Interviewer: How does the starting minibinder sit on its target, photosystem I assembly protein Ycf3?

Target: MGRSSAQSEGNYAEALQNYYEAMRLEIDPYDRSYILYNIGLIHTSNGEHTKDLEYYCRALERNPFLPQAFNNMVVICHYVRLSPL

Starting design: MSESAKFVLRIADKLESILERFNRGVSEQFEKVKNAKNREEAEKALDKIEKIGDQFRKDLEEIIKELESD

Structure prediction before any mutation:
Amino acid sequence: MGRSSAQSEGNYAEALQNYYEAMRLEIDPYDRSYILYNIGLIHTSNGEHTKDLEYYCRALERNPFLPQAFNNMVVICHYVRLSPL
Amino acid sequence: MSESAKFVLRIADKLESILERFNRGVSEQFEKVKNAKNREEAEKALDKIEKIGDQFRKDLEEIIKELESD
């Protein structure tokens, strides 16, 4: 794990905790899809493409017409093919 | 190439196919809704959109299961 990952993870870890707690409340199914999408964004910012795809899939499974998650998933699928590691 | 990288590429491959089929299918049916001559034709196209969405959710659920097991 790189040191730059540790520095950026501090802010992201708190944000992830807040979104996980909101999901446990289950206030609105469409709000839950936006929460899942935002968790995906945090994982994308960290370069965690297994996790970001997982959360975008969960968001779209609940709301298939969430364009932000759809578009981000398309971009990530193209990106990983260009830089397979 | 690592097994982790191969796994992500397989997932991306499947997702691209799933996303393309969903987008194409929904787009085709929305055109039929816009061009419908009566309510019955519009409702038929909307019913197909609902079924395309159902299949899309099933396809995504399978990907989620693969991602959870990794």
């Amino acid at each position: 794990m790189g040191r730059s990952s540790a520095q950026s993870e501090g802010n992201y870890a708190e944000a992830l905790q807040n979104y996980y707690e909101a999901m446990r409340l289950e206030i609105d199914p469409y709000d839950r899809s936006y929460i899942l999408y935002n968790i995906g964004l945090i994982h994308t910012s960290n370069g965690e493409h297994t996790k970001d795809l997982e959360y975008y899939c969960r968001a779209l499974e609940r709301n298939p017409f969430l364009p932000q998650a759809f578009n981000n998933m398309v971009v990530i699928c193209h990106y990983v093919r260009l830089s397979p590691l | 190439m690592s097994e982790s990288a191969k796994f992500v590429l397989r997932i991306a491959d499947k997702l691209e196919s799933i996303l393309e089929r969903f987008n194409r299918g929904v787009s085709e049916q929305f055109e039929k809704v816009k061009n419908a001559k009566n309510r019955e034709e519009a409702e038929k196209a909307l019913d197909k959109i609902e079924k395309i969405g159902d299949q899309f959710r099933k396809d995504l659920e399978e990907i989620i299961k693969e991602l959870e097991s990794d």

Designer: Its two helices lie across a largely hydrophobic surface. On the first, binder Leu15, Leu19 and Phe22 cover a patch that includes target Phe70, Met73 and Cys77, while Asp13 and Glu16 form salt bridges with target Arg81. On the second, binder Phe56, Leu60, Ile64 and Leu67 follow the target from Pro64 back to Leu53. All structures and binding changes here are computational predictions, not measurements.

Interviewer: Call the best design so far the parent sequence. Would Ile64Lys bind better or worse than it?

Designer: Worse, by prediction. Binder Ile64 rests against target Cys57 and Arg58. Lysine may be repelled by that arginine, but the design has no reliable pose to show its contacts.

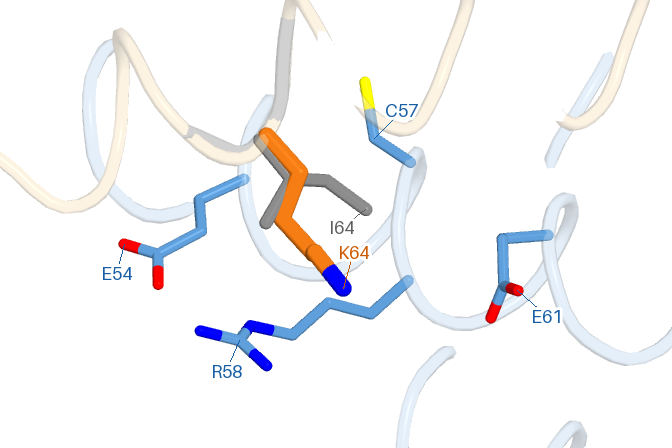
Ile64Lys overlaid on the earlier pose, with the old side chain gray, the new one orange, and target Glu54, Cys57, Arg58 and Glu61 blue. The close-ups each come from a single predicted structure, whose polar contacts are dashed; the text follows the consensus of the predictions, so the two can differ.

Interviewer: Is the interaction likely to be reinforced by Leu60Ser with Ile64Leu?

Designer: No, it is predicted to be severely undermined. The original residues cover target Cys57, Arg58, Leu60 and Glu61, and the new design cannot be placed with confidence. Serine offers less hydrophobic surface and leucine branches differently, so either mutation could be responsible.

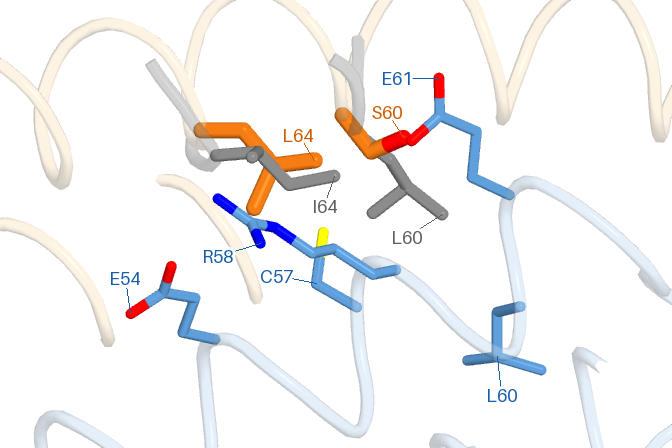
Leu60Ser and Ile64Leu beside target Glu54, Cys57, Arg58, Leu60 and Glu61.

Interviewer: Say Val8Leu goes into the binder. Gain, loss, or no real change?

Designer: A large predicted gain, making this the parent sequence. On the first helix, valine touches only target Val80, while the longer leucine also reaches His49, probably filling spare room. Binder Ala12 also picks up target Val80, and binder Asn23 meets target Phe70.

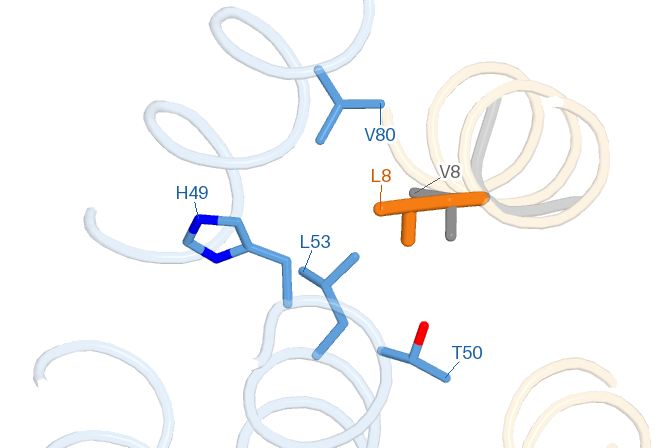
Val8Leu among target His49, Thr50, Leu53 and Val80.

Interviewer: Would Leu9Val with Arg57Ile bind better or worse?

Designer: Neither; predicted binding is about the same, so the parent sequence stays. Binder Leu9 leans on target Arg81, whereas valine only grazes Val80. On the second helix, isoleucine keeps arginine's contacts with target Glu61 and Pro64, suggesting that charge is not essential there.

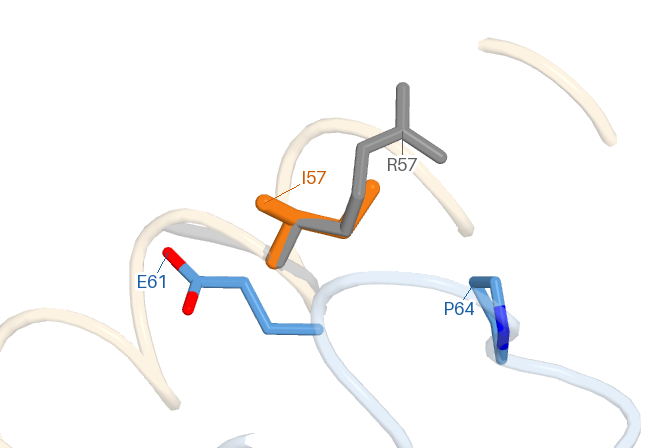
Arg57Ile next to target Glu61 and Pro64.

Interviewer: Is Gly53Ala likely to reinforce the interaction?

Designer: Yes, the prediction improves, and the mutation joins the parent sequence. Glycine has no lasting target contact, while alanine's methyl group meets target Pro64 and Phe65. Alanine may also steady the second helix. Elsewhere, binder Leu8 gains target Thr50, and binder Leu46 gains target Tyr19.

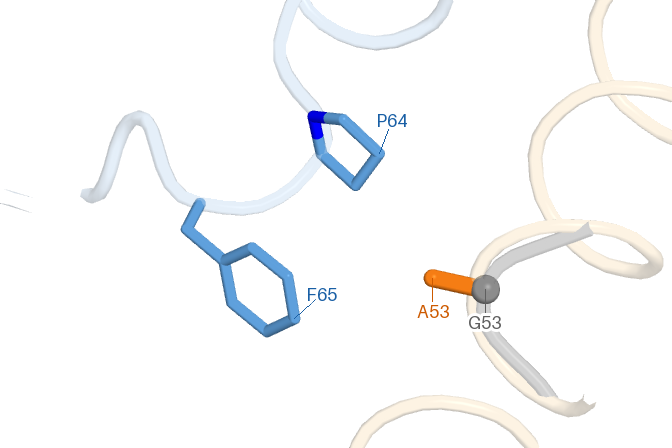
Gly53Ala near target Pro64 and Phe65, with the old binder overlaid on the new pose.

Interviewer: Suppose Ala36Ser goes in. Gain, loss, or no real change?

Designer: No real change is expected. Neither residue holds the target from this loop position. Binder Glu16 gains a hydrogen bond to target His78, while binder Leu46 loses its contact.

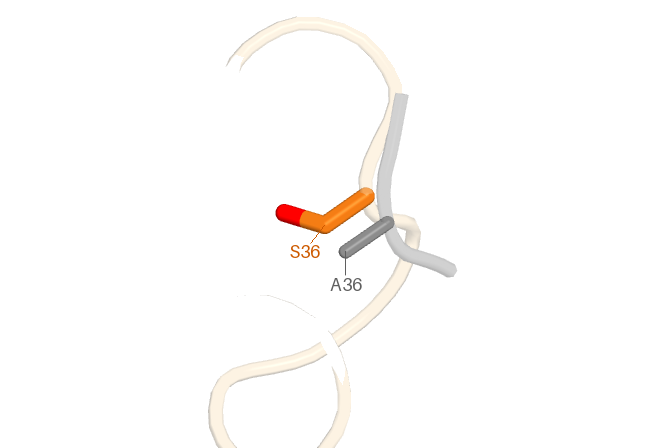
Ala36Ser, with no target residue close enough to draw.

Interviewer: Would Leu67Gln bind better or worse than the parent sequence?

Designer: Worse, as modelled. Near the second helix's end, both residues touch target Glu54, but binder Glu68 loses its salt bridge to target Arg58, and binder Leu46 lets go too. Polar glutamine may seat this end less securely.

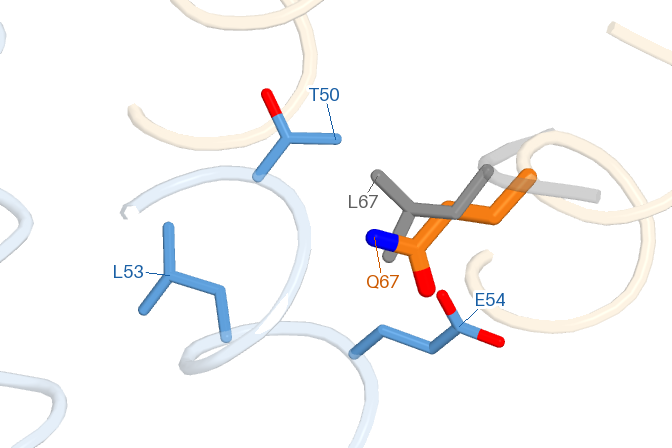
Leu67Gln beside target Thr50, Leu53 and Glu54.

Interviewer: Is Asn38Ser likely to strengthen the interaction?

Designer: No, the prediction leaves it as is. This loop position makes no stable target contact either way. Binder Glu16's hydrogen bond appears and some packing elsewhere disappears, with little net effect.

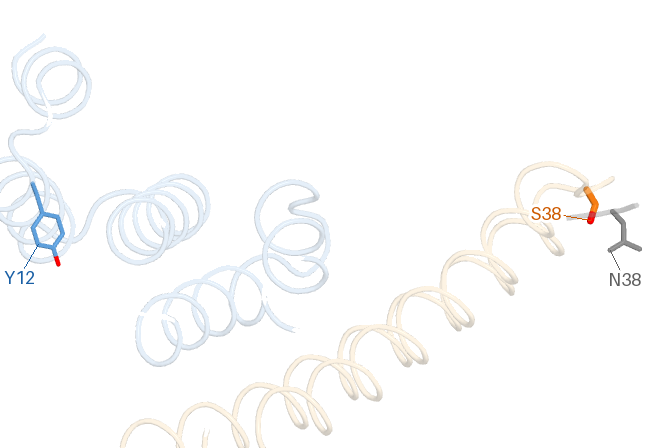
Asn38Ser with target Tyr12.

Interviewer: What about Val33Ala with Phe56Tyr: gain, loss, or no real change?

Designer: A large predicted loss. Binder position 33 has no steady contact before or after. Binder Phe56 touches target Leu60, Pro64 and Phe70; tyrosine loses Phe70, and binder Ala53 slips off target Pro64. The added hydroxyl may suit this oily patch poorly, though this design alone cannot separate the mutations.

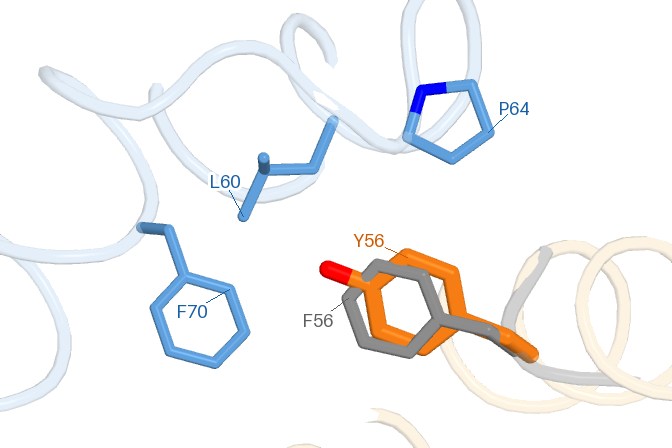
Phe56Tyr among target Leu60, Pro64 and Phe70.

Interviewer: Would Met1Ser bind better or worse?

Designer: About the same, by prediction. The parent sequence's first residue has no persistent hold on the target, and serine adds none.

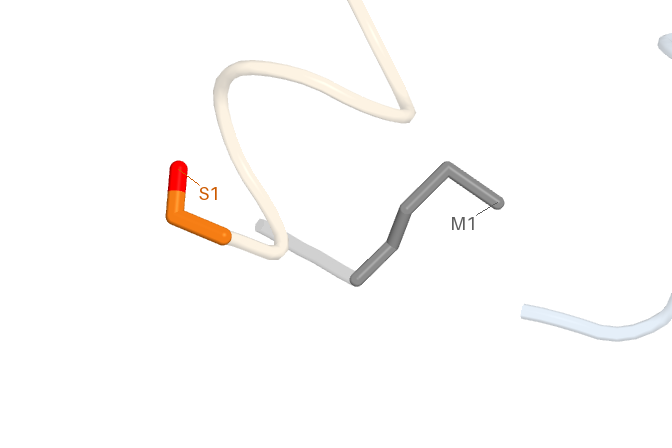
Met1Ser, with the old binder overlaid on the new pose and no target residue near enough to draw.

Interviewer: Is the interaction likely to be reinforced by Leu19Asp?

Designer: No, it is expected to be greatly weakened. From the first helix, binder Leu19 nestles against target Phe70, Met73 and Val74. Aspartate keeps only Phe70, which binder Phe22 now loses. Burying a charge among these nonpolar groups is probably costly.

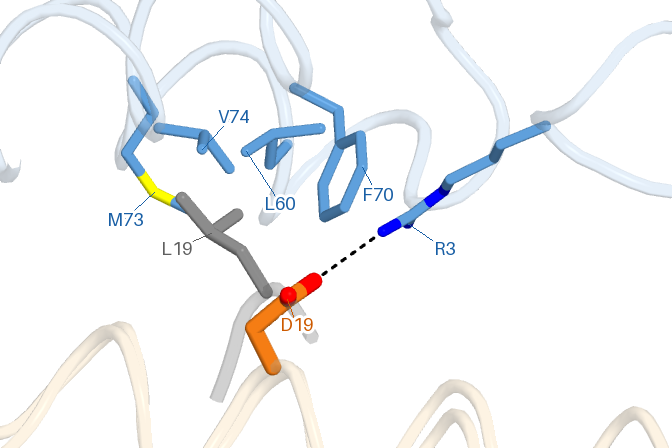
Leu19Asp with target Arg3, Leu60, Phe70, Met73 and Val74.

Interviewer: Say the binder carries Lys37Glu. Gain, loss, or no real change?

Designer: No real change in computed binding. The charge reverses, but in a loop where neither side chain engages the target.

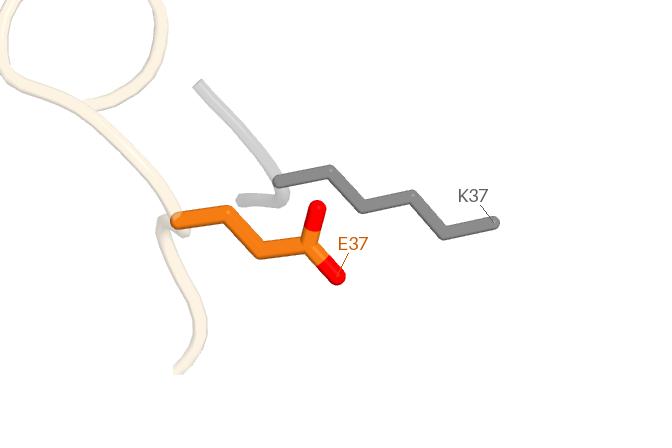
Lys37Glu, with no target residue within drawing range.

Interviewer: Would Val33Ala with Ala36Ser bind better or worse?

Designer: Neither, according to the prediction. Both positions stay free of steady target contacts. Since Val33Ala is tolerated here, Phe56Tyr is the likelier cause of the earlier pair's loss.

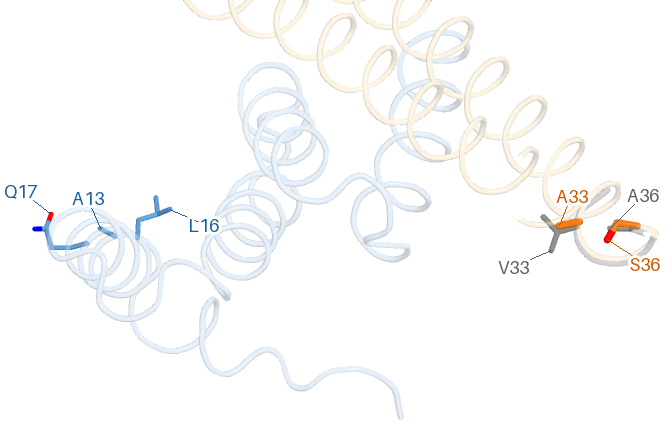
Val33Ala and Ala36Ser with target Ala13, Leu16 and Gln17.

Interviewer: Is Leu19Lys likely to reinforce the interaction?

Designer: No, predicted binding falls sharply. Like aspartate, lysine retains target Phe70 but gives up Met73 and Val74. Binder Phe56 also loses target Leu60. With both charges faring badly, this site appears to need a hydrophobic side chain.

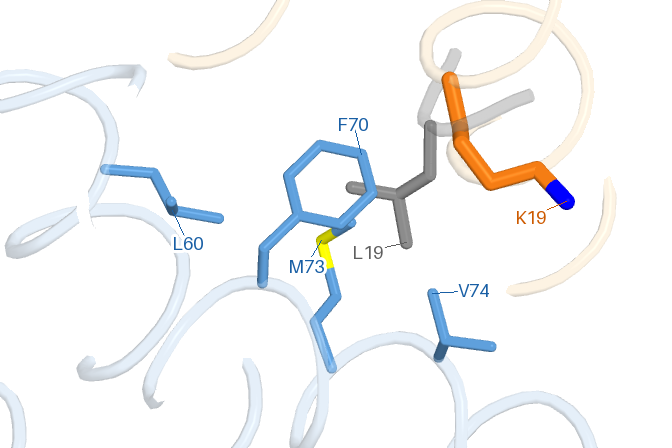
Leu19Lys among target Leu60, Phe70, Met73 and Val74.

Interviewer: And Ala5Gly: gain, loss, or no real change?

Designer: No real change is predicted. Neither residue, early in the first helix, keeps a target contact. Binder Leu8 loses target Thr50 and binder Leu46 loses target Tyr19, so those contacts seem dispensable.

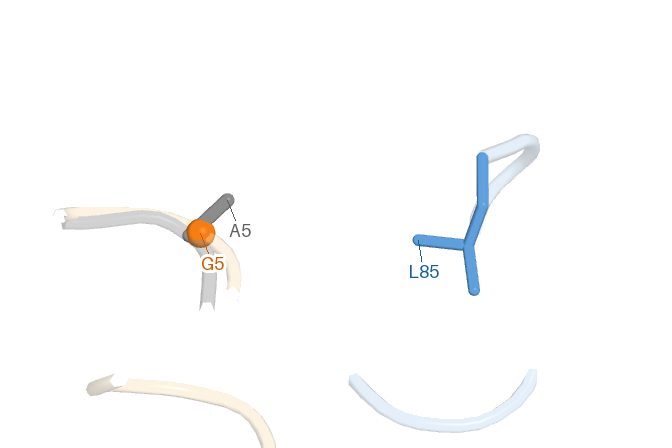
Ala5Gly near target Leu85.

Interviewer: Would Ala12Val with Arg39Glu bind better or worse?

Designer: Better, as modelled, and both enter the parent sequence. Valine touches target Cys77 and Val80 just as alanine does, while position 39, on the second helix, has no steady contact either way. Binder Leu9 loses target Arg81, and binder Leu46 loses target Tyr19, so the contacts don't explain the gain. Snugger packing or the changed charge might, but neither mutation can take the credit alone.

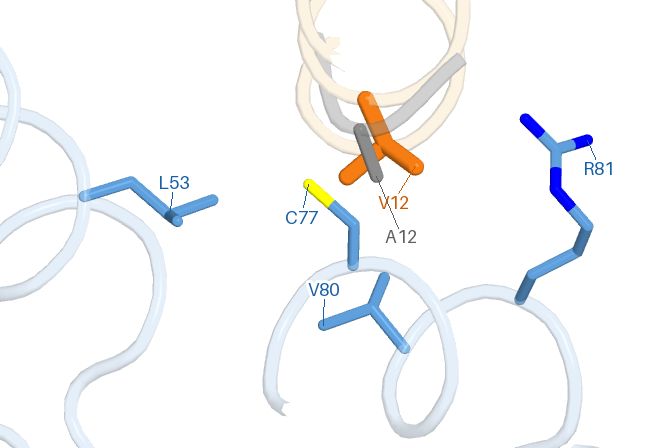
Ala12Val among target Leu53, Cys77, Val80 and Arg81.

Interviewer: Which design is best overall?

Designer: The one carrying Val8Leu, Ala12Val, Arg39Glu and Gly53Ala. It is predicted to bind far better than the start, with a confidently modelled interface.

Final design: MSESAKFLLRIVDKLESILERFNRGVSEQFEKVKNAKNEEEAEKALDKIEKIADQFRKDLEEIIKELESD

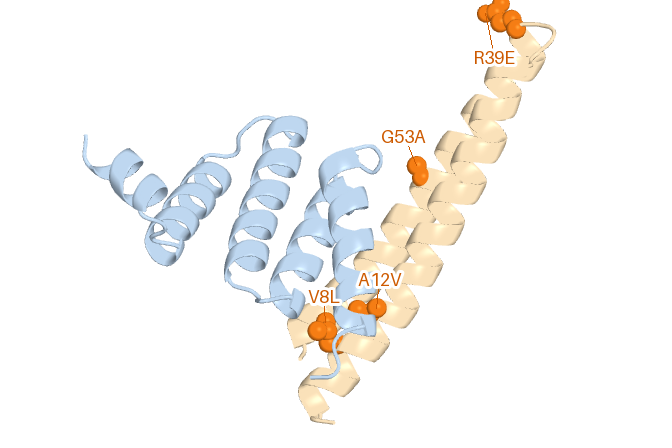
The final complex, with the target pale blue, the binder pale orange and side chains that differ from the start as orange spheres.

Interviewer: What does this target want from a binder?

Designer: The predictions favor close hydrophobic packing from both helices. On the first, that means Leu8 by target His49 and Val80, a small nonpolar residue at 12, and Leu15, Leu19 and Phe22 over the patch around target Phe70 and Met73. On the second, it means Ala53 and Phe56 around target Pro64, followed by aliphatic residues at binder positions 60, 64 and 67. Acidic binder residues 13, 16 and 68 pair with target arginines, though no design tests them directly.

Modest added bulk is favored at binder positions 8 and 53, while the loop mutations matter little. The predictions argue against either charge at 19, lysine at 64 and glutamine at 67, and also against Leu60Ser paired with Ile64Leu and, probably, tyrosine at 56.